# Variants of an antibody Fv against a YlxR domain-containing protein

The target, a YlxR domain-containing protein from Actinomycetes: MTSSGSGTAPTPERTCVGCRTRASKGELLRLVLDGDMVRPDPRGNRPGRGAYIHFDLRCLQAAERRRAWSRAFRESRRVDASPVADHLAALGRV

The starting antibody Fv: VH: QVQLVQSGAEVKKPGSSVKVSCKASGGTFTNSWTHWVRQAPGQGLEWIGRIQPEIGNTNYNQKFKGRATITADKSTSTAYMELSSLRSEDTAVYYCARESEYPGSGLAYWGQGTLVTVSS VL: QIQLTQSPSSLSASVGDRVTITCSASSSISDLYWYQQKPGKAPKAWIYQNDKLQSGVPSRFSGSGSGTDYTLTISSLQPEDFATYYCQQDSYTPGTFGGGTKVEIK

Folding the sequences together gives this model.
């Protein structure tokens, strides 16, 4: 896992909800809850609380296994993160 | 609900080390970063570092790198901060603090503090 | 490292007054946090992500700001608001705190 960016990265850091490491926001995909769906927000302009994840299917899978969405969005109902998987597939990040 | 209980006050001589513990109850210890923050008498808050207990990753304030060591024991839900080569200016209340699992919530939970006094 | 400068360092005000505390960052940040600390006690989380109140925080408190300039406002000061308030950023490592603003009730 990467250490903190002791470096001088100009962008803010966020914690990936999948692997739980910190990374520069530019390395992460912002996610928002829209109804029952977790949607990618690659431009960072959608309203609502953002969660962040690496552009890496393994991180999505880790988040799904731990049911991270309920904690990240304070949501007890099942949510559908297939839009995130679709986004990663479209980018070749399977 | 999350509670953080720290070890008791300590008096140390210059040149020695101190190890402060922070036991968490409530919530899931391994899901959130645990931070250490200190406050010298009459002064403000100073960030020391943090640990993610599940994966063991740490980040330190450069000021303390080489002297501070932050660890965690998952089996006891306890975080530790050890500060070596103590000096009188290390006299402070040392706090542990934990993020909530709600991203971007800041340091949601704080321990009661541990006074460490360094004097000869 | 991001330096946070709080102003004023202390103030005295009467019950019912509007109080504004500022926090200026040495370079742009995205998320600012506020903590309340009473004498002899640990800090309490107060405001997160610039303007969102933690649970249990009275609505007379508000936060605002972006970039480098942030404020905490108490619309009508109450006796229980006597405390020191700290701003904090954690967008960049190391996380940093402002120097604190002590609010005293006249």
């Amino acid at each position: 896992m990467t250490s903190s960016g002791s470096g001088t990265a100009p962008t803010p850091e966020r914690t990936c909800v999948g692997c739980r490491t910190r990374a520069s926001k530019g390395e992460l995909l912002r996610l928002v809850l829209d109804g029952d769906m977790v949607r990618p927000d690659p431009r960072g302009n959608r309203p609502g609380r953002g969660a962040y994840i690496h552009f890496d299917l393994r991180c999505l899978q880790a988040a799904e296994r731990r049911r991270a969405w309920s904690r990240a969005f304070r949501e007890s109902r099942r949510v559908d993160a297939s839009p995130v998987a679709d986004h990663l597939a479209a980018l070749g990040r399977v | 609900q999350v509670q953080l209980v720290q070890s008791g006050a300590e008096v140390k001589k210059p040149g020695s080390s101190v190890k402060v513990s922070c036991k968490a109850s409530g919530g899931t210890f391994t899901n959130s970063w645990t931070h250490w923050v200190r406050q010298a008498p009459g002064q403000g808050l100073e960030w020391i570092g943090r640990i993610q207990p599940e994966i063991g990753n740490t980040n330190y304030n450069q000021k303390f790198k080489g002297r501070a060591t932050i660890t965690a024991d998952k089996s006891t839900s306890t975080a530790y901060m050890e500060l070596s080569s103590l000096r009188s200016e290390d006299t402070a209340v040392y706090y542990c603090a934990r993020e909530s699992e709600y991203p971007g919530s800041g340091l949601a939970y704080w321990g009661q503090g541990t006074l460490v006094t360094v004097s000869s | 490292q991001i330096q946070l400068t709080q102003s004023p360092s202390s103030l005295s005000a009467s019950v019912g007054d509007r109080v504004t505390i500022t926090c200026s960052a040495s370079s742009s940040i995205s998320d600012l946090y506020w903590y309340q600390q009473k004498p002899g006690k640990a800090p309490k989380a107060w405001i997160y992500q610039n303007d969102k109140l933690q649970s249990g925080v009275p609505s007379r408190f508000s936060g605002s700001g972006s970039g480098t300039d942030y404020t905490l406002t108490i619309s009508s000061l109450q006796p229980e608001d006597f405390a020191t308030y700290y701003c904090q950023q954690d967008s960049y490592t190391p996380g940093t705190f402002g120097g604190g603003t002590k609010v005293e009730i006249k």

The site on the target comprised a loop at Pro10 to Pro12, strand segments at Glu13 to Thr15 and Arg20 to Arg22, and a patch around Arg49, Arg71, Ala72 and Arg74. The antibody's light chain mainly faced target Pro10 to Arg14, while heavy CDR-H1 and CDR-H2 covered Arg20 to Arg22 and CDR-H3 reached the remaining patch.

All structures and binding effects described here were computed, and none was measured. Antibody residues are labelled heavy or light, and numbering is sequential along each chain.

## Light p.Ser91Asp

Light Ser91, in CDR-L3, rested against target Pro12 and shared a backbone hydrogen bond with Glu13. Introduced into the starting design, p.Ser91Asp produced a predicted gain in binding, and the mutant became the current lead. Aspartate preserved those contacts and added a salt bridge to target Arg14. The gain probably came from placing a negative charge beside this arginine without disturbing the backbone pairing.

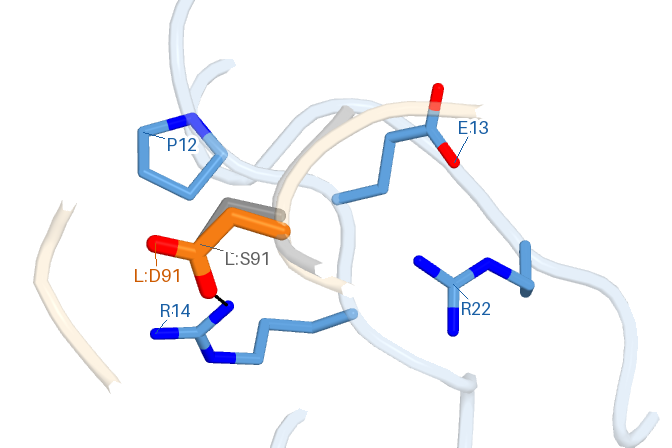
Light p.Ser91Asp, with the old side chain in gray, the new one in orange, and target Pro12, Glu13, Arg14 and Arg22 in blue. Throughout, dashed lines are the polar contacts of just the one model drawn; the text counts only contacts that most of the models share.

## Heavy p.Ile55Val and light p.Asp31Asn

Heavy Ile55, in CDR-H2, lay against target Thr21, and light Asp31, in CDR-L1, formed a salt bridge with target Arg14. Versus the current lead, the double mutant was predicted to bind worse. The shorter valine only grazed target Cys19 and Arg20, and the neutral asparagine scarcely reached Arg14. New contacts from heavy Glu54 to target Arg66 and light Thr93 to target Glu13 evidently did not compensate. Lost packing, lost charge or both could have been responsible.

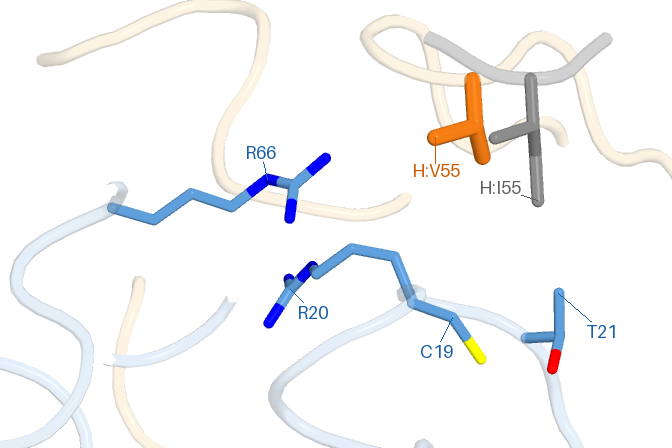
Heavy p.Ile55Val with target Cys19, Arg20, Thr21 and Arg66.

## Light p.Asp31Leu and p.Tyr92Leu

Leucine replaced both light Asp31, the partner of target Arg14, and light Tyr92, which lay along target Pro10 to Pro12 and hydrogen-bonded to the Pro10 backbone. Relative to the current lead, these changes greatly weakened the modelled association. No reliable bound arrangement emerged. Leucine offers neither a charge nor an aromatic ring with a hydroxyl, so either change might have removed an important interaction.

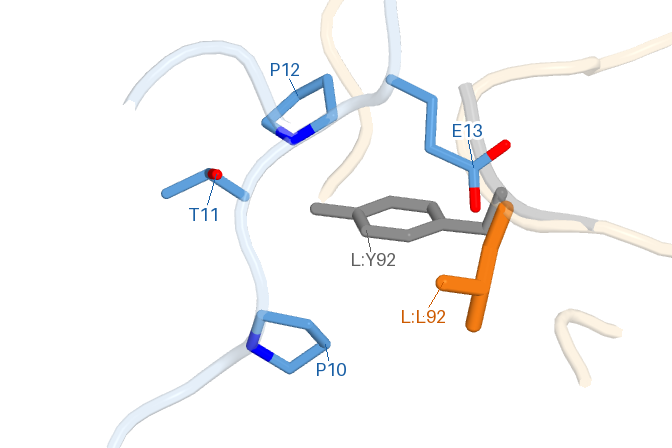
Light p.Tyr92Leu, overlaid on the earlier design's pose, with target Pro10, Thr11, Pro12 and Glu13.

## Heavy p.Asn31Ser and p.Tyr102Phe

Heavy Asn31, in CDR-H1, hydrogen-bonded to target Arg20, while heavy Tyr102, in CDR-H3, contacted target Ala72, Phe73 and Arg74 in the current lead. With serine and phenylalanine in their places, predicted binding came out about the same, and the changes were not kept. Serine made only marginal contact with target Arg20, and phenylalanine settled against Arg49 and Arg74. This suggested that neither the asparagine's hydrogen bond nor the tyrosine's hydroxyl was essential, although opposing effects could have cancelled.

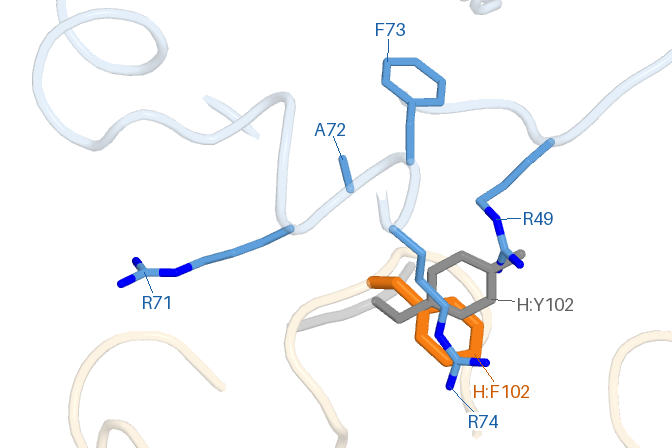
Heavy p.Tyr102Phe with target Arg49, Arg71, Ala72, Phe73 and Arg74.

## Heavy p.Asn31Glu and p.Tyr102Met

The same heavy positions, facing target Arg20 and Ala72 to Arg74, next received glutamate and methionine. According to the prediction, this mutant bound better than the current lead, which it replaced. Heavy Glu31 formed salt bridges with target Arg20, Arg66 and Arg71, along with a backbone hydrogen bond to Arg20 and packing against Arg71. Heavy Met102 lay against target Arg49 and Arg74, as phenylalanine had. A carboxylate amid clustered arginines was a plausible source of the gain, but the changes were not tested separately.

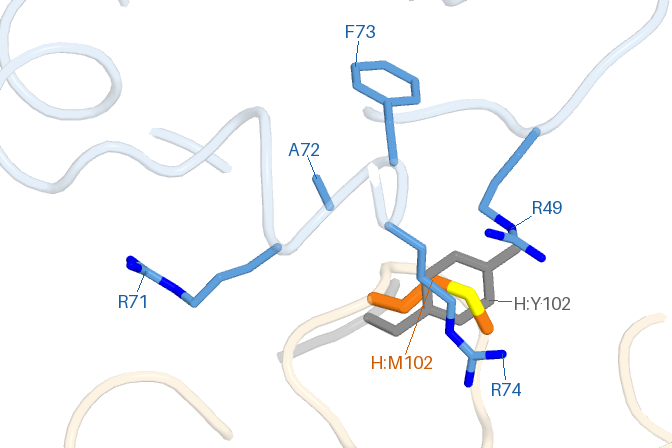
Heavy p.Tyr102Met with target Arg49, Arg71, Ala72, Phe73 and Arg74.

## Heavy p.Trp33Asn

Heavy Trp33, in CDR-H1, hydrogen-bonded to target Thr15 and pressed against Arg22. The p.Trp33Asn mutant was expected to bind less tightly than the current lead. Asparagine made no lasting contact with the target, and heavy Ile55 also lost its contact with target Thr21. A small amide probably could not fill the space of the indole ring, whose broad face suits packing against arginine.

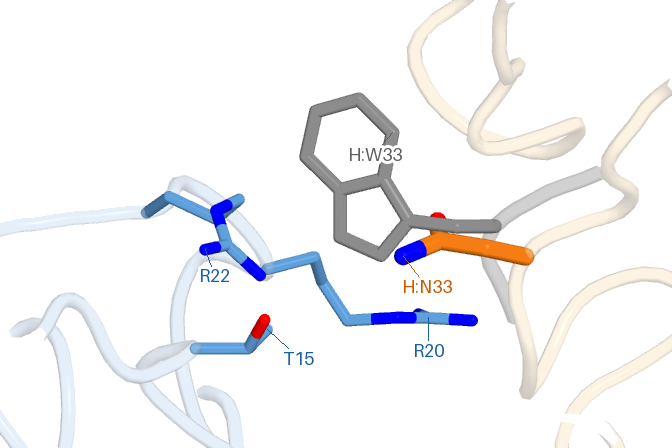
Heavy p.Trp33Asn with target Thr15, Arg20 and Arg22.

## Heavy p.Ser32Tyr and light p.Ser30Glu

Heavy Ser32, in CDR-H1, only brushed target Arg20, and light Ser30, in CDR-L1, had similarly faint contact with target Pro12, Arg14 and Lys25. Introduced into the current lead, tyrosine and glutamate produced a gain in computed binding, and both were carried forward.

Heavy Tyr32 hydrogen-bonded to target Arg71, while light Glu30 lay against target Pro12 and formed salt bridges with Arg14 and Lys25. Elsewhere, heavy Pro103 and Ser105 gained hydrogen bonds to target Arg49, heavy Trp33 switched its hydrogen bond from target Thr15 to the Arg20 backbone, and heavy Glu31 lost its packing against target Arg71. The longer side chains apparently reached partners that serine could not, though neither could be credited alone.

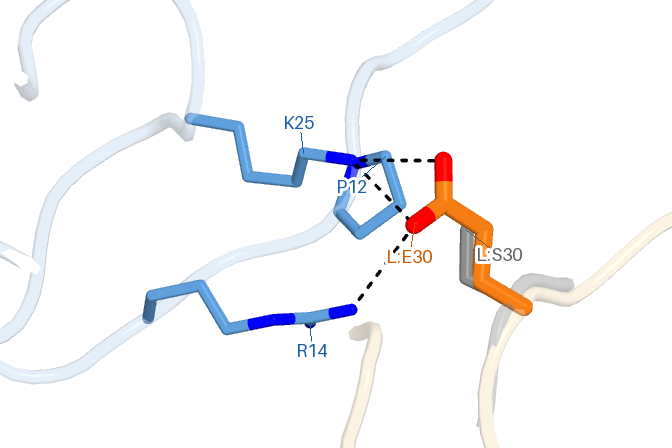
Light p.Ser30Glu with target Pro12, Arg14 and Lys25.

## Heavy p.Tyr32Asp and p.Glu101Gln

Both of these heavy residues contacted target Arg71, Tyr32 by a hydrogen bond and Glu101 by packing. Versus the current lead, the mutant bound far worse in the prediction. Heavy Gln101 still lay against target Arg71, but heavy Asp32 found no stable partner. Heavy Glu31 lost its salt bridges to target Arg20 and Arg66, although heavy Glu54 picked up Arg66 and heavy Trp33 regained target Thr15. Moving a negative charge seemed to have unsettled the surrounding network, suggesting that placement mattered even on so basic a surface.

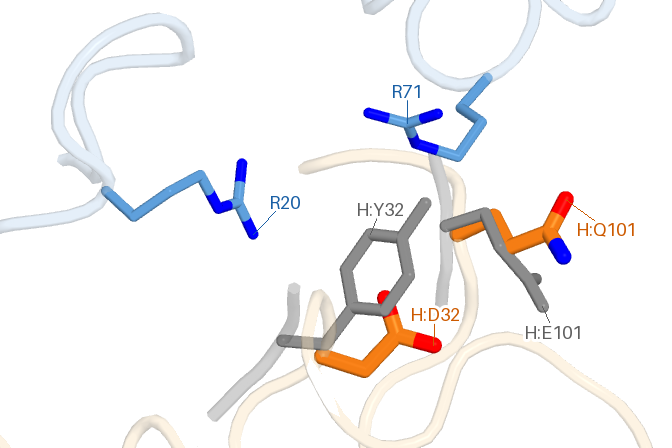
Heavy p.Glu101Gln and p.Tyr32Asp with target Arg20 and Arg71.

## Light p.Asp90Glu and p.Asp91Lys

In CDR-L3, light Asp90 held target Arg22 by a salt bridge and a backbone hydrogen bond, while light Asp91 engaged target Pro12, Glu13 and Arg14. Lengthening the first acid and reversing the charge of the second sharply weakened the predicted association relative to the current lead. The antibody could not be placed on the target with confidence. Lysine may have repelled target Arg14, and glutamate may have fitted poorly beside Arg22.

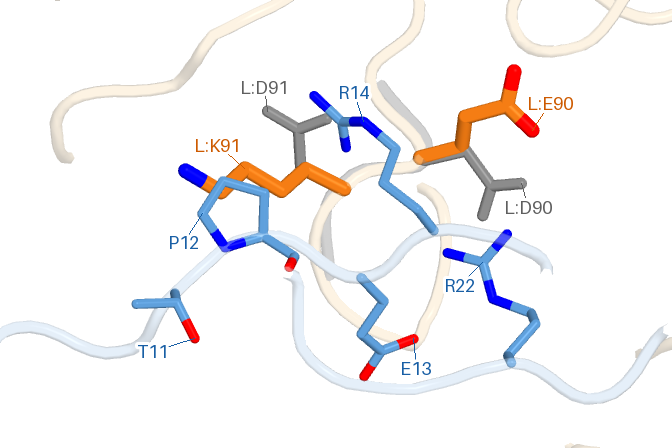
Light p.Asp91Lys and p.Asp90Glu, overlaid on the earlier design's pose, with target Pro12, Glu13, Arg14 and Arg22.

## Heavy p.Arg50Asp and light p.Thr93Glu

Heavy Arg50, in CDR-H2, formed a salt bridge with target Glu13 and lay against Arg22 despite their like charges. Light Thr93 hydrogen-bonded to the same glutamate. With acids at both positions, predicted binding came out far worse than for the current lead. The bound structure was too uncertain to interpret, but surrounding target Glu13 with negative charges would plausibly have turned attraction into repulsion.

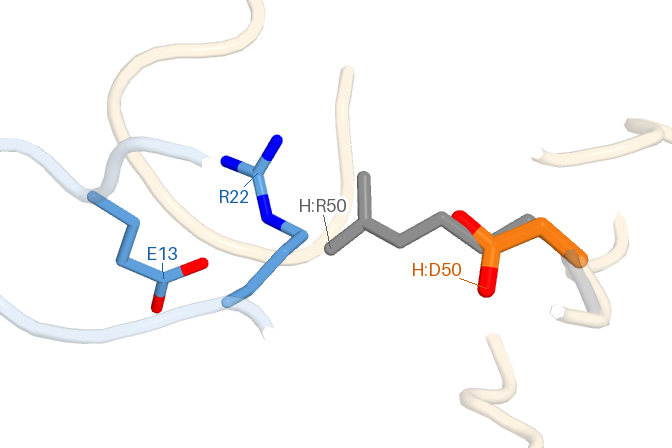
Heavy p.Arg50Asp, overlaid on the earlier design's pose, with target Glu13 and Arg22.

## Heavy p.Arg50Phe and p.Ser105Thr

Here heavy Arg50, the partner of target Glu13, became phenylalanine, and heavy Ser105, which hydrogen-bonded to target Arg49, became threonine. According to the prediction, the mutant bound far worse than the current lead. It yielded no dependable structure of the complex. Phenylalanine could not have supplied the salt bridge, and threonine's extra methyl group might have crowded CDR-H3.

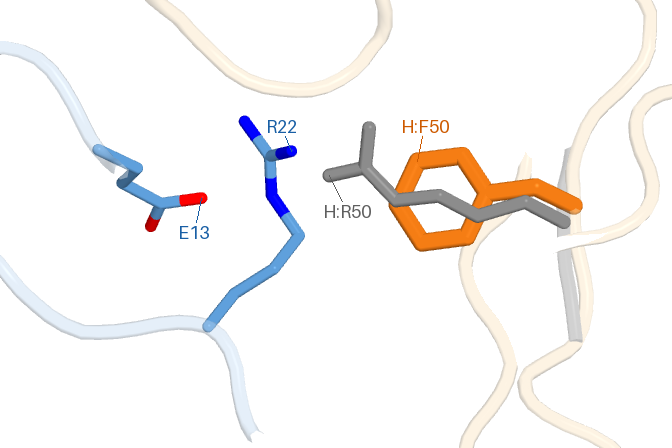
Heavy p.Arg50Phe with target Glu13 and Arg22.

## Heavy p.Ile55Asp and light p.Asp91Tyr

Heavy Ile55 provided a nonpolar contact with target Thr21, and light Asp91 paired with target Arg14 beside Pro12 and Glu13. The mutant carrying aspartate and tyrosine was expected to bind much less tightly than the current lead. Its position on the target was unresolved. Likely costs included a charge at a packing site and a bulky neutral ring in place of a paired acid.

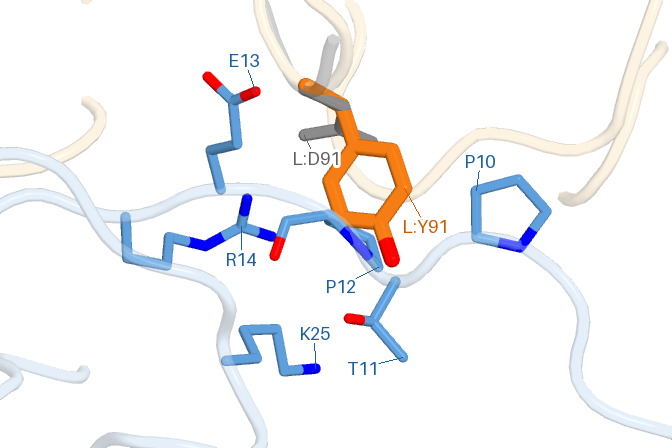
Light p.Asp91Tyr, overlaid on the earlier design's pose, with target Pro10 to Arg14 and Lys25.

## Heavy p.Trp33Val and p.Ile55Glu

Heavy Trp33 hydrogen-bonded to the backbone of target Arg20 and covered Arg22, while heavy Ile55 touched the intervening Thr21. Introduced into the current lead, valine and glutamate produced a large loss in predicted binding. Neither kept a consistent contact. Heavy Glu31 also lost its salt bridges to target Arg20 and Arg66, and heavy Pro103 its hydrogen bond to target Arg49. Packing over this strand may therefore have supported the polar contacts around it.

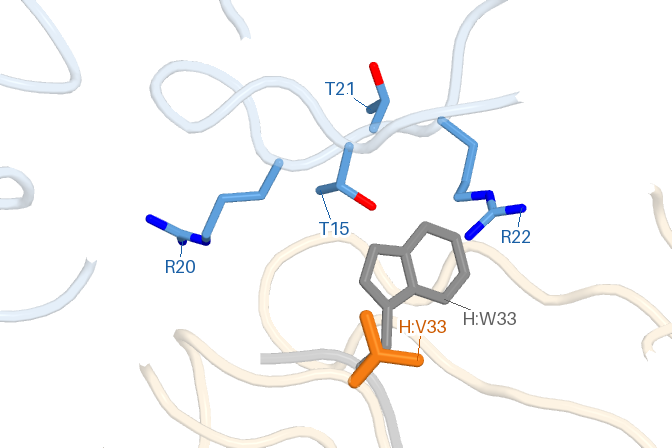
Heavy p.Trp33Val with target Thr15, Arg20, Thr21 and Arg22.

## Heavy p.Arg50Glu

This single change reversed the charge of heavy Arg50, which sat near both the negative Glu13 and the positive Arg22 of the target. Relative to the current lead, it greatly weakened the computed association. Glutamate formed a salt bridge with target Arg22, but the bridge to Glu13 disappeared, as did the hydrogen bonds from heavy Pro103 and Ser105 to target Arg49. Pairing with Glu13 thus appeared to matter more than relieving repulsion from Arg22, consistent with the aspartate and phenylalanine mutants.

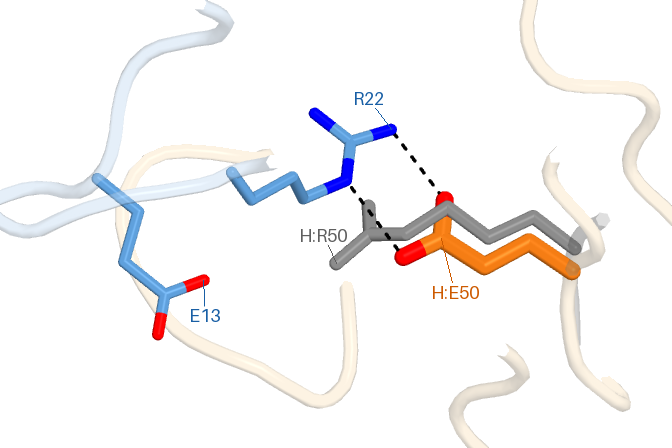
Heavy p.Arg50Glu with target Glu13 and Arg22.

## Heavy p.Pro103Leu and light p.Tyr48Phe

Heavy Pro103 nestled against target Ala51 and Ala72 and made a backbone hydrogen bond to Arg49. Light Tyr48, a framework residue, touched and hydrogen-bonded to the same arginine. Versus the current lead, the mutant was predicted to bind worse. Leucine contacted target Thr15 and Val17 instead, while phenylalanine kept only the packing. Heavy Ser105 also released target Arg49, and heavy Glu31 lost its salt bridge to target Arg20. The loss of hydrogen bonding around Arg49 was a likely cause.

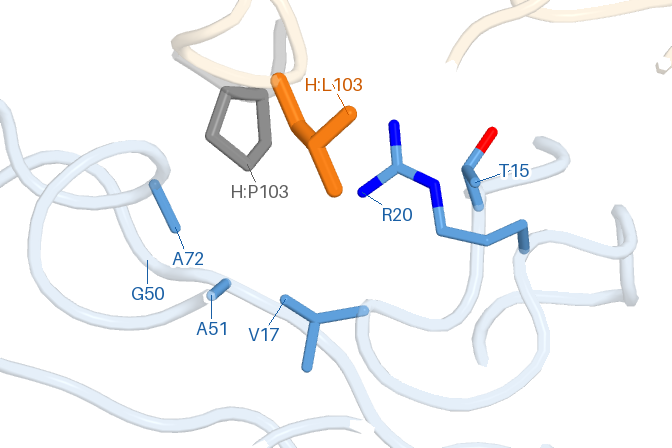
Heavy p.Pro103Leu with target Thr15, Val17, Arg20, Gly50, Ala51 and Ala72.

## Heavy p.Glu31Asp

Heavy Glu31 formed salt bridges with target Arg20, Arg66 and Arg71. When it was shortened to aspartate, predicted binding came out about the same, and the current lead was retained. Aspartate bridged only to target Arg66 and made a backbone hydrogen bond to Arg20, while heavy Tyr32 lost its bond to target Arg71. These sparser contacts did not explain the unchanged outcome. Perhaps a negative charge near the arginines was sufficient.

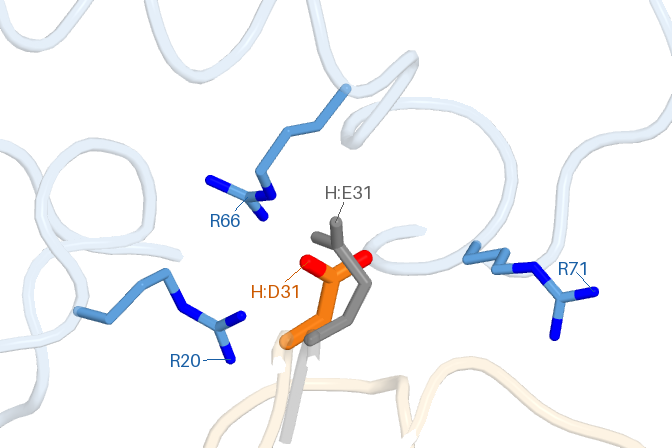
Heavy p.Glu31Asp with target Arg20, Arg66 and Arg71.

## Heavy p.Ser105Asn and light p.Thr93Ile

Heavy Ser105 and light Thr93 hydrogen-bonded to target Arg49 and Glu13, respectively. According to the prediction, the mutant with asparagine and isoleucine bound far worse than the current lead. Asparagine maintained the bond to target Arg49, whereas isoleucine hardly contacted Glu13. Heavy Glu31 lost its salt bridges to target Arg20 and Arg66, and light Tyr48 its packing against target Arg49. Removing a hydroxyl beside Glu13 was a plausible cost, but the larger asparagine could also have displaced its neighbours.

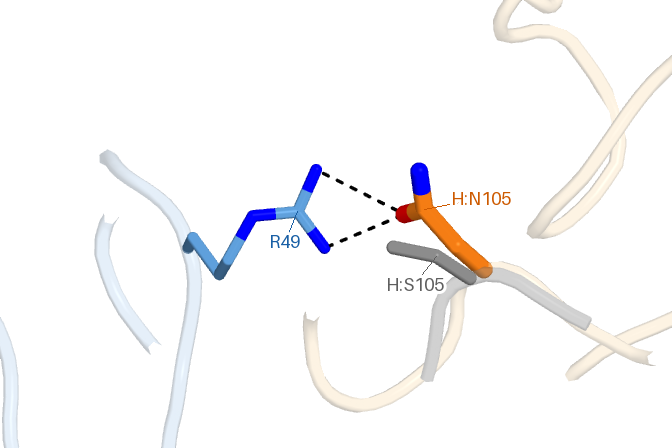
Heavy p.Ser105Asn with target Arg49.

## The final design and the target's preferences

The best design combined heavy p.Asn31Glu, p.Ser32Tyr and p.Tyr102Met with light p.Ser30Glu and p.Ser91Asp. It was predicted to bind far better than the starting design, and its interface was modelled with confidence.

The final sequence: VH: QVQLVQSGAEVKKPGSSVKVSCKASGGTFTEYWTHWVRQAPGQGLEWIGRIQPEIGNTNYNQKFKGRATITADKSTSTAYMELSSLRSEDTAVYYCARESEMPGSGLAYWGQGTLVTVSS VL: QIQLTQSPSSLSASVGDRVTITCSASSSIEDLYWYQQKPGKAPKAWIYQNDKLQSGVPSRFSGSGSGTDYTLTISSLQPEDFATYYCQQDDYTPGTFGGGTKVEIK

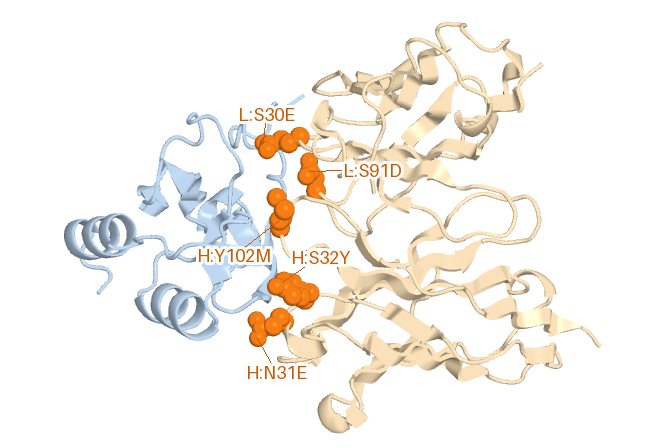
The final complex, with the target in pale blue, the antibody in pale orange and the side chains that differ from the start as orange spheres.

The predictions favored acids within reach of the target's basic side chains: light 30, 31 and 91 around target Arg14, light 90 at target Arg22, and heavy 31 near target Arg20, Arg66 and Arg71. Target Glu13 called for different chemistry, a positive charge at heavy 50 and probably a small hydrogen-bond donor at light 93.

The favored packing came from a large aromatic at heavy 33 and isoleucine at heavy 55 over target Arg20 to Arg22, with tyrosine at light 92 along target Pro10 to Pro12. Heavy Pro103, heavy Ser105 and light Tyr48 supplied hydrogen bonds to target Arg49, as heavy Tyr32 did to target Arg71. Heavy 31 accepted either acid, and heavy 102 appeared to tolerate several bulky, uncharged side chains.

The predictions argued most directly against reversing the charge at heavy 50 or shrinking heavy Trp33. Evidence from paired changes also discouraged removing the light-chain acids around target Arg14, stripping hydrogen bonds from target Arg49, or adding acids at heavy 32, heavy 55 or light 93. Even on this arginine-rich surface, negative charge was favored only where it met a basic partner without displacing a useful contact.